The target is the 5'-deoxynucleotidase of Candidatus Woesearchaeota archaeon.

Target sequence: MNLLKFFNDVGKLKTLKRAGWVLRGIKNAESVAEHSYRTAVLAMAIADKLDLQKKEKLRLIEMALIHDLGEAYVGDIVPEQNIPKKKKHLLEKKAQKKIFANLQNGKYYFKLWLEYENNKTKVSKLLHQLDKLEMVIQSLEYQKQHKAKKFDEFIESAREKIVDKEIKKLLERLLLKR

Starting minibinder: MIEEKLERIREIVRAFKRGEAQGDEDYEFYKALRKILREGNEEDKERLREIVLKSKFYRLQEIYYPVKKQVKREQ

Predicted starting complex, target first:
């Protein structure tokens, strides 16, 4: 158990850029940490709007903070070529387990990450939708800065994934104002 | 210059291996990849492929393969 190592692992997300924006030629793309921060803020606000129980609100916020922590290590261990999605998932799982081994309550957080990955609970389904909403917000901000670039595929993906009535209202308000 | 871009990619790979990446290495990698894939000869492209694959970093392959597709479609 090493709390300082855990803090250091988290810090790696501050310099790791979101690949989706890099691949679209966005200079100074948001970091994984920045994405996770705003997703957690969305989780907090949506939990209140939906009147979630305090325990559910806590789990939603915690899940947002940790869901991408495995990215800190994925770049250190990769298969050679044509990485199968199952292999990437196994690498992410090993990374998450390694990171949480440094926390006293690490088993709880690892199970929380598994809940997110399994995507079968109310909390996990909400977070997957908020992850998409955050991506749409970011894409619209980039659209203002890069008028020649198109981000329609992110918007279409969000429309297909977002089914919660309140999150869908927010998505539609965002799209009307673009 | 392609050789300069190949050397920059080697530096980026070394930075990731040492845990020393601190800024826009992802974006610089993206730009260097596009330059080499658009303008390099077949030997340059093979050298690029070797550097990326021997690095064994999924992150670099996550950028490399989509960019290769992008450039191929543009040609």
């Amino acid at each position: 158990m090493n709390l300082l190592k855990f803090f250091n692992d988290v810090g790696k997300l501050k310099t790791l850029k979101r690949a989706g924006w890099v691949l679209r030629g966005i200079k100074n793309a948001e970091s994984v940490a920045e994405h996770s921060y705003r997703t957690a803020v969305l989780a907090m606000a949506i939990a209140d709007k939906l009147d979630l129980q305090k325990k559910e609100k806590l789990r939603l916020i915690e899940m947002a903070l940790i869901h991408d922590l495995g990215e800190a290590y994925v770049g250190d261990i990769v298969p050679e070529q044509n990485i199968p999605k199952k292999k990437k998932h196994l690498l992410e799982k090993k990374a998450q387990k390694k990171i949480f081994a440094n926390l006293q309550n690490g088993k709880y957080y690892f199970k929380l990450w598994l809940e997110y990955e399994n995507n079968k609970t109310k909390v996990s389904k909400l977070l997957h939708q908020l992850d998409k909403l955050e991506m749409v917000i970011q894409s619209l901000e980039y659209q203002k800065q890069h008028k020649a670039k198109k981000f329609d595929e992110f918007i279409e993906s969000a429309r297909e994934k977002i089914v919660d009535k309140e999150i869908k209202k927010l998505l539609e308000r965002l799209l009307l104002k673009r | 210059m392609i050789e300069e871009k190949l050397e920059r990619i080697r530096e980026i790979v070394r930075a990731f291996k040492r845990g020393e990446a601190q800024g826009d290495e992802d974006y610089e990698f993206y730009k260097a990849l596009r330059k080499i894939l658009r303008e390099g000869n077949e030997e340059d492209k093979e050298r690029l492929r070797e550097i990326v694959l021997k690095s064994k970093f999924y992150r670099l392959q996550e950028i490399y393969y989509p960019v290769k597709k992008q450039v191929k479609r543009e040609q």

All structures and effects on binding described here were computed, not measured.

The first trial, A21I+F57L, seemed to help predicted binding. Both mutations lay in binder loops. A21 had only grazed target T15, whereas I21 hydrogen-bonded to it through its own backbone. L57 kept the phenylalanine's packing on target G75 but lost D76. Nearby, binder R59 took over from Y58 against target V74, adding a backbone hydrogen bond, while binder Q61 lost its bond to target P79. Better-seated backbones may explain the gain, though neither mutation could be credited alone. The pair became the current lead.

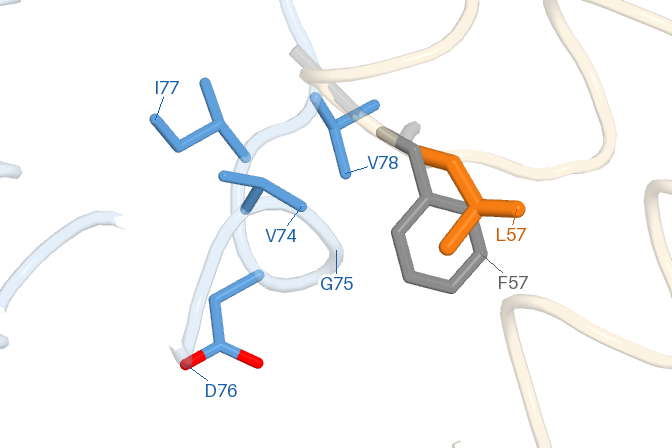
F57L near target G75 and D76, with the old side chain in gray, the new one in orange and target residues in blue. Dashes in these pictures mark polar contacts in a single prediction; some don't hold up in repeat predictions, and the text doesn't count them.

Relative to the current lead, G19N+R59K made the modelled interaction weaker. Loop residue N19 just reached target K12. In binder helix 4, K59 kept the arginine's hydrogen bond to the target K17 backbone but gave up L16, A19 and V74. Binder I21 and D26 also lost hydrogen bonds, so the cost may have been spread across this patch. The pair was not kept.

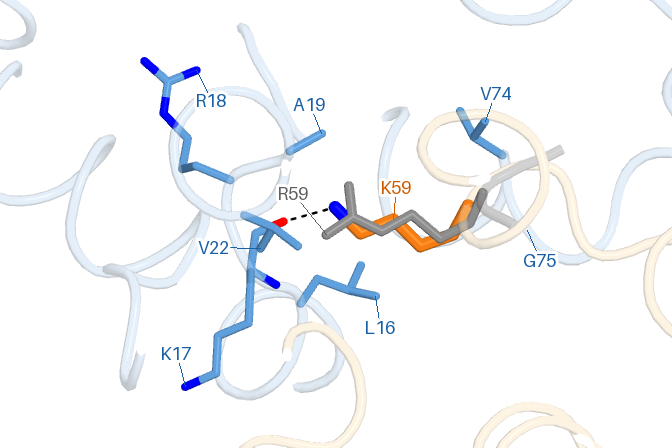
R59K among target L16, K17, A19 and V74.

Predicted binding under D26G+Q61L+E62K was severely impaired. The binder could not be placed reliably, leaving only the old contacts to reason from. D26, in helix 2, had bonded to the target K17 backbone and rested against K17 and V22, and glycine has no side chain for that job. In helix 4, Q61 had lacked a steady partner, and E62 had sat near the like-charged target E71. Any relief from reversing that charge did not rescue the combination.

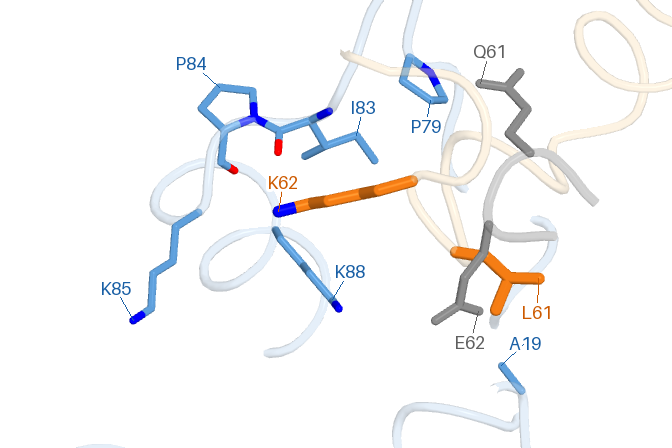
E62K and Q61L, overlaid on the lead's pose, near target A19, P79 and K88.

D26Q+Y27D+Y30V was expected to weaken the complex greatly, and it yielded no trustworthy arrangement. All three mutations fell in helix 2, where Y27 had covered target G25, I26 and K27, and Y30 had covered V22, L23 and G25. Flat rings can lie closely over a glycine, which has no side chain in the way. The smaller aspartate and valine probably could not span that surface.

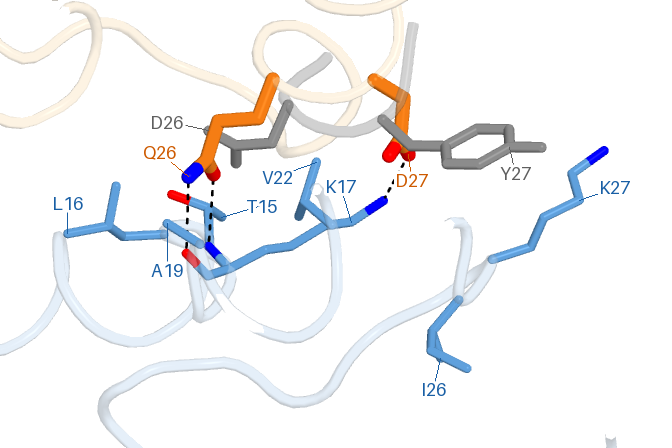
D26Q and Y27D beside target K17, V22, I26 and K27.

With D26Q+K56G+R59K, computed binding rose sharply. Q26 kept the aspartate's contacts with target K17 and V22, suggesting that they needed no negative charge. At binder loop position 56, lysine's packing on target V78 gave way to a backbone-to-backbone hydrogen bond, perhaps helped by glycine's flexibility. K59 shed several of the arginine's contacts but stayed against target L16 and formed a salt bridge with E71. All three were carried forward. R59K and D26Q had each appeared in a losing trial, a reminder that a group's result is no verdict on its members.

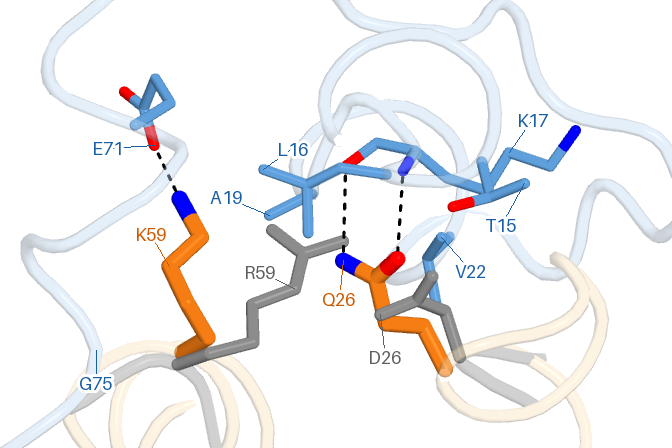
R59K and D26Q with target L16, K17, V22 and E71.

In the A15Q+Y27H+L53E variant, predicted binding was weaker than in the current lead. H27 still touched target G25 and K27 but no longer I26. Q15, in helix 1, stayed clear of the target, while E53, in helix 3, gained packing and a hydrogen bond with target Q81. Binder D24 and I63 added contacts too. The smaller ring at 27 may have cost more than these additions repaid, and the lead stood.

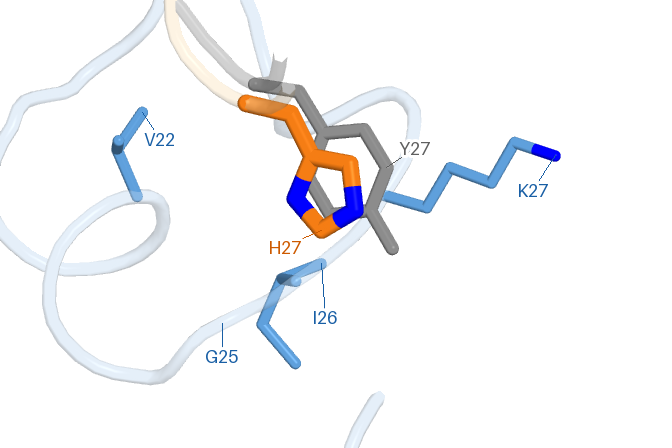
Y27H against target G25, I26 and K27.

G23F+Y27T appeared to hurt modelled binding badly, with no dependable placement of the binder. Loop residue G23 had skimmed target T15 and K17, where a phenyl ring might crowd its neighbours or distort the loop. Threonine at 27 was probably too short to replace tyrosine along target G25 to K27. Either change could have been responsible.

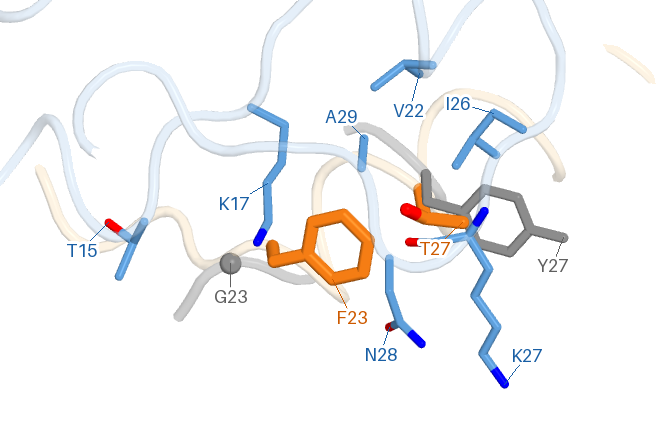
G23F and Y27T, overlaid on the lead's pose, near target T15, K17, I26 and K27.

Compared with the current lead, G19N+L37F+L53E made the predicted interaction stronger. N19 packed against target K12, where glycine had made no lasting contact. Positions 37 and 53, in helices 2 and 3, had no steady target partner before or after. The K12 contact was thus the visible candidate, but an effect on the binder's own fold could not be excluded. All three mutations joined the lead.

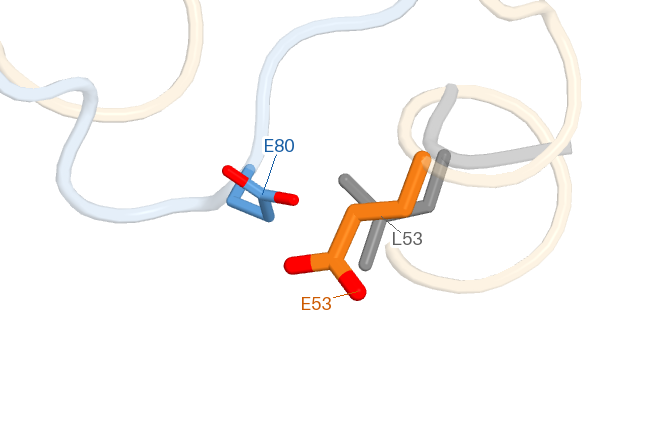
L53E with target E80.

Under G23S+E53S+P66D, computed binding was heavily impaired, and the binder's position became uncertain. P66, in helix 4, had rested on target L23, and a charged aspartate is a poor companion for leucine. Serine at 23 may also have restricted a loop shape that glycine allowed. E53 had no steady contact to lose.

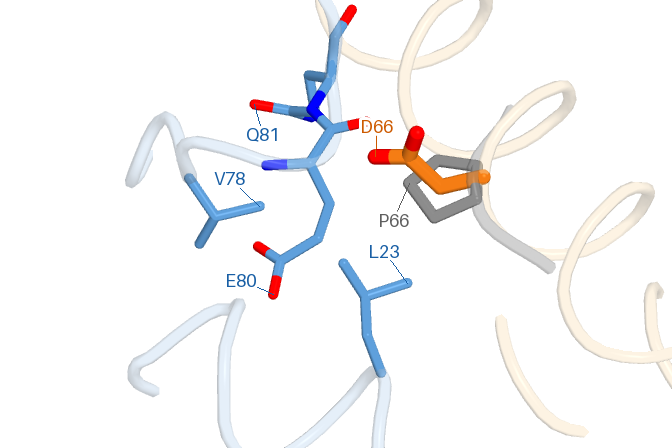
P66D near target L23 and Q81.

Y27R+Y58W+V67T was expected to leave the complex much weaker, and no reliable bound structure emerged. Y58, in helix 4, had nestled among target V74, P79, I83 and K88, hydrogen-bonding to K88 and, backbone to backbone, to G75. Tryptophan is bulkier and lacks the hydroxyl, so it may have fitted poorly. Arginine at 27 also put a positive charge where tyrosine had met target K27. Binder V67 had only brushed target L23.

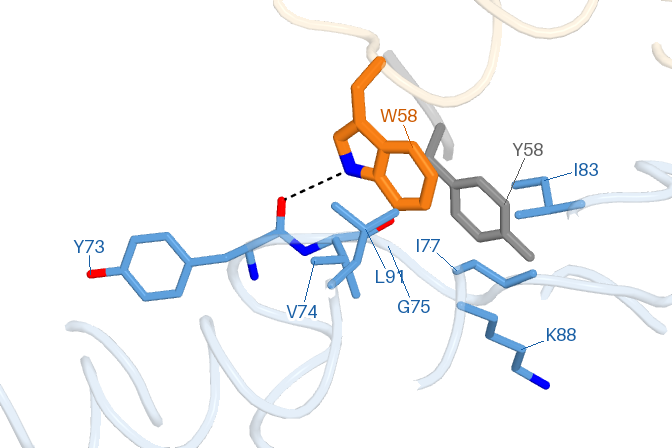
Y58W among target V74, G75, I83 and K88.

When Y30L+L57I was tried, modelled binding dropped steeply. L30 reached target V22 but lost the tyrosine's hold on L23 and G25, and binder Q70 lost its hydrogen bond to the target L23 backbone. Loop position 57 made only glancing contacts with either side chain. That pointed to position 30 as the likelier cause, where a hydrophobic residue apparently also needed the ring's reach.

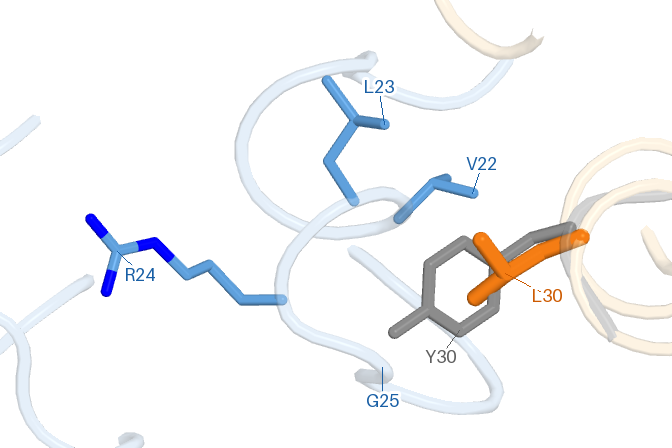
Y30L against target V22, L23 and G25.

In the I21T+G23L+Y27L variant, predicted binding was far weaker than in the current lead, and the binder found no convincing seat. I21 had packed on target T15 and L16, a nonpolar contact that threonine would be less able to supply. The leucines added bulk at loop position 23 and removed the ring at 27. These effects could not be separated.

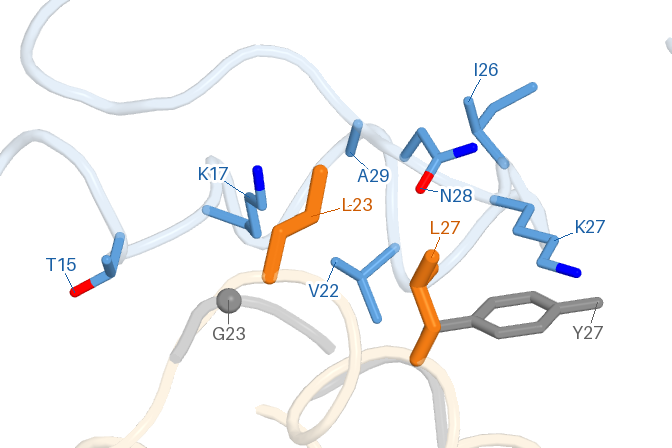
Y27L and G23L, overlaid on the lead's pose, near target T15, K17, I26 and K27.

Y27F+Q61I+V67K seemed to do great harm to predicted binding, leaving the bound geometry unresolved. Phenylalanine removed only the hydroxyl at 27, but this was no clean test of that group. In helix 4, Q61 had lain against target P79 and became a branched isoleucine, while K67 brought a charge near the hydrophobic target L23.

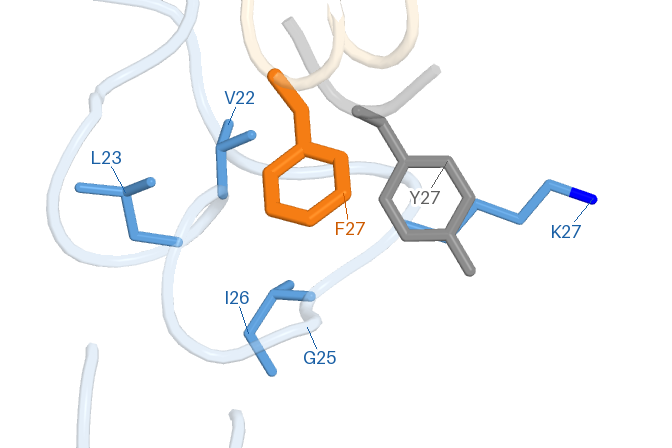
Y27F beside target G25, I26 and K27.

Relative to the current lead, N19E+G56W+P66M made the computed interaction much weaker. Yet E19 formed a salt bridge with target K12, W56 spread over target I77, V78 and P79, and M66 still met target L23. The backbone bond from position 56 moved from target I77 to V78. Despite further gains elsewhere, binder K59 and E62 lost their packing on target L16 and A19, respectively. The contacts did not readily explain so large a fall.

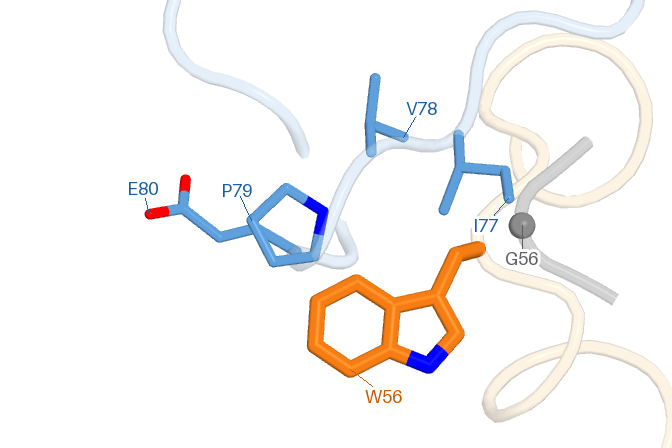
G56W along target I77, V78 and P79.

Modelled binding under F16H+E53I+Y58H was greatly impaired. H58 retained only target V74, losing P79, I83 and K88 along with the hydrogen bonds to G75 and K88. Histidine was probably too short to bridge this pocket. In helix 1, H16 lost a faint contact with target L16, while position 53 remained unengaged. Binder I21 and Q26 also lost some packing.

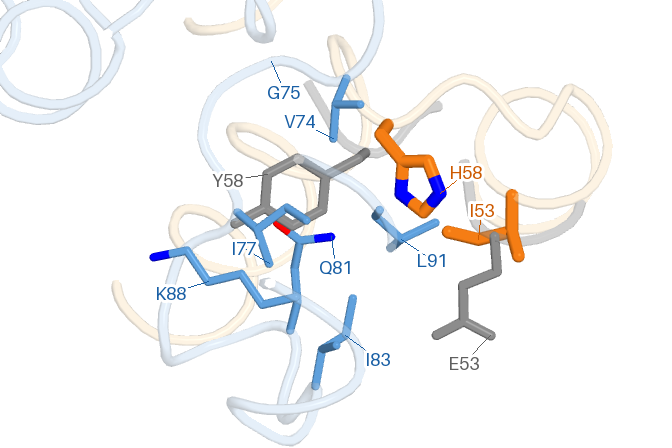
Y58H and E53I with target V74, Q81, I83 and K88.

N19Q+Y27D+G56D was expected to weaken the complex severely. Polar contacts multiplied: Q19 hydrogen-bonded to target K12 and D76, and D27 made a salt bridge with target K17 and a bond to the N28 backbone. However, D27 left target G25 and I26 uncovered, and D56 traded the backbone bond with target I77 for packing on V78. Binder K31 also came close to the like-charged target K27. New polar bonds must compete with water, and may have been poor compensation.

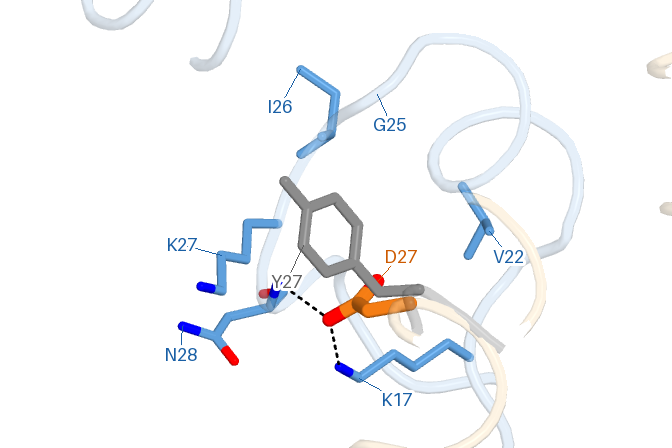
Y27D near target K17, G25, I26, K27 and N28.

With Q22D+Q61I+E62D, predicted binding fell a long way, and the complex could not be modelled with confidence. Binder Q61 and E62 had leaned on target P79 and A19, respectively, and shorter side chains may have missed them. Aspartate also tends to destabilize helices. Loop residue Q22 had made only light contact with target T15.

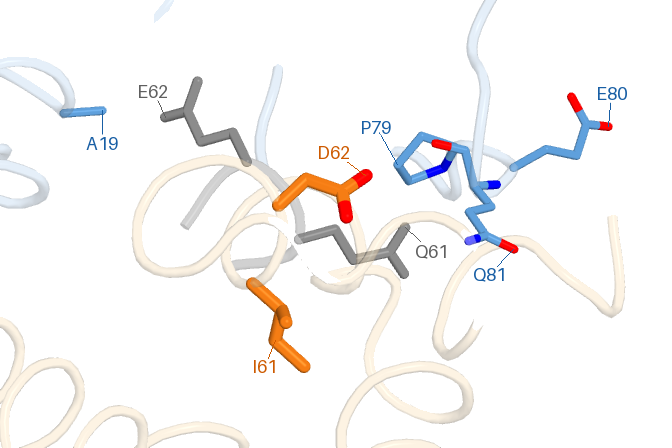
E62D and Q61I, overlaid on the lead's pose, near target A19 and P79.

In the Y65H+Q70M variant, computed binding was weaker than in the current lead. Both mutations lay in helix 4. H65 still packed on target Q81, though with a smaller ring. M70 lay against target L23 but lost the glutamine's hydrogen bond to its backbone, a plausible source of the decline. Neither was kept.

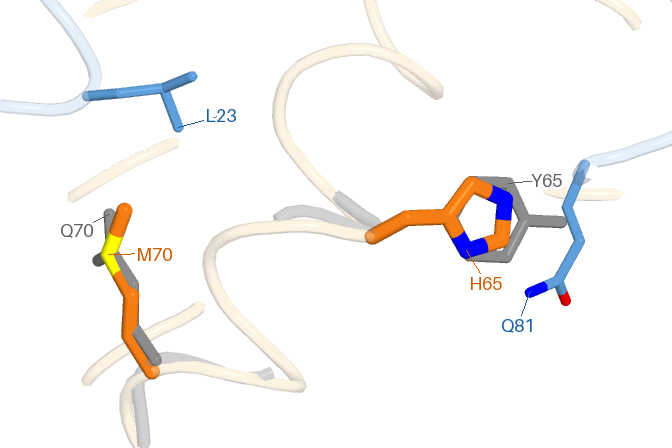
Y65H and Q70M with target L23 and Q81.

The best design came from the eighth trial and was predicted to bind far better than the start. It carried G19N+A21I+D26Q+L37F+L53E+K56G+F57L+R59K.

Final sequence: MIEEKLERIREIVRAFKRNEIQGDEQYEFYKALRKIFREGNEEDKERLREIVEKSGLYKLQEIYYPVKKQVKREQ

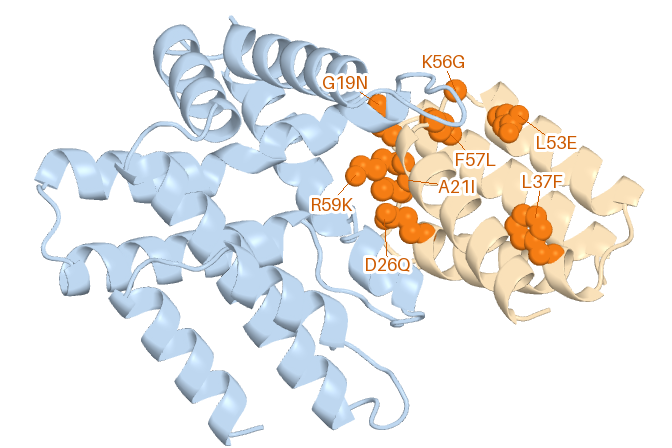
The final complex, with the target in pale blue, the binder in pale orange and side chains that differ from the start as orange spheres.

The predictions favored a binder that held two stretches of this target, although every positional preference was inferred from grouped mutations. Along target K12 to K27, they favored tyrosines at binder positions 27 and 30 to cover the surface around target G25, supported by isoleucine at 21, asparagine at 19 and a glutamine at 26 that reached the target backbone. Target L23 was best served by nonpolar binder I63 and P66, with Q70 bonding to its backbone. Along target E71 to K88, the predictions favored tyrosine at binder position 58 for both packing and hydrogen bonding, lysine at 59 opposite target E71, glycine at 56 for backbone pairing, and Q61, E62 and Y65 left in place.

They argued against shrinking or replacing the interface tyrosines, enlarging binder G23 or G56, placing charge beside target L23, and giving up close packing for extra polar bonds.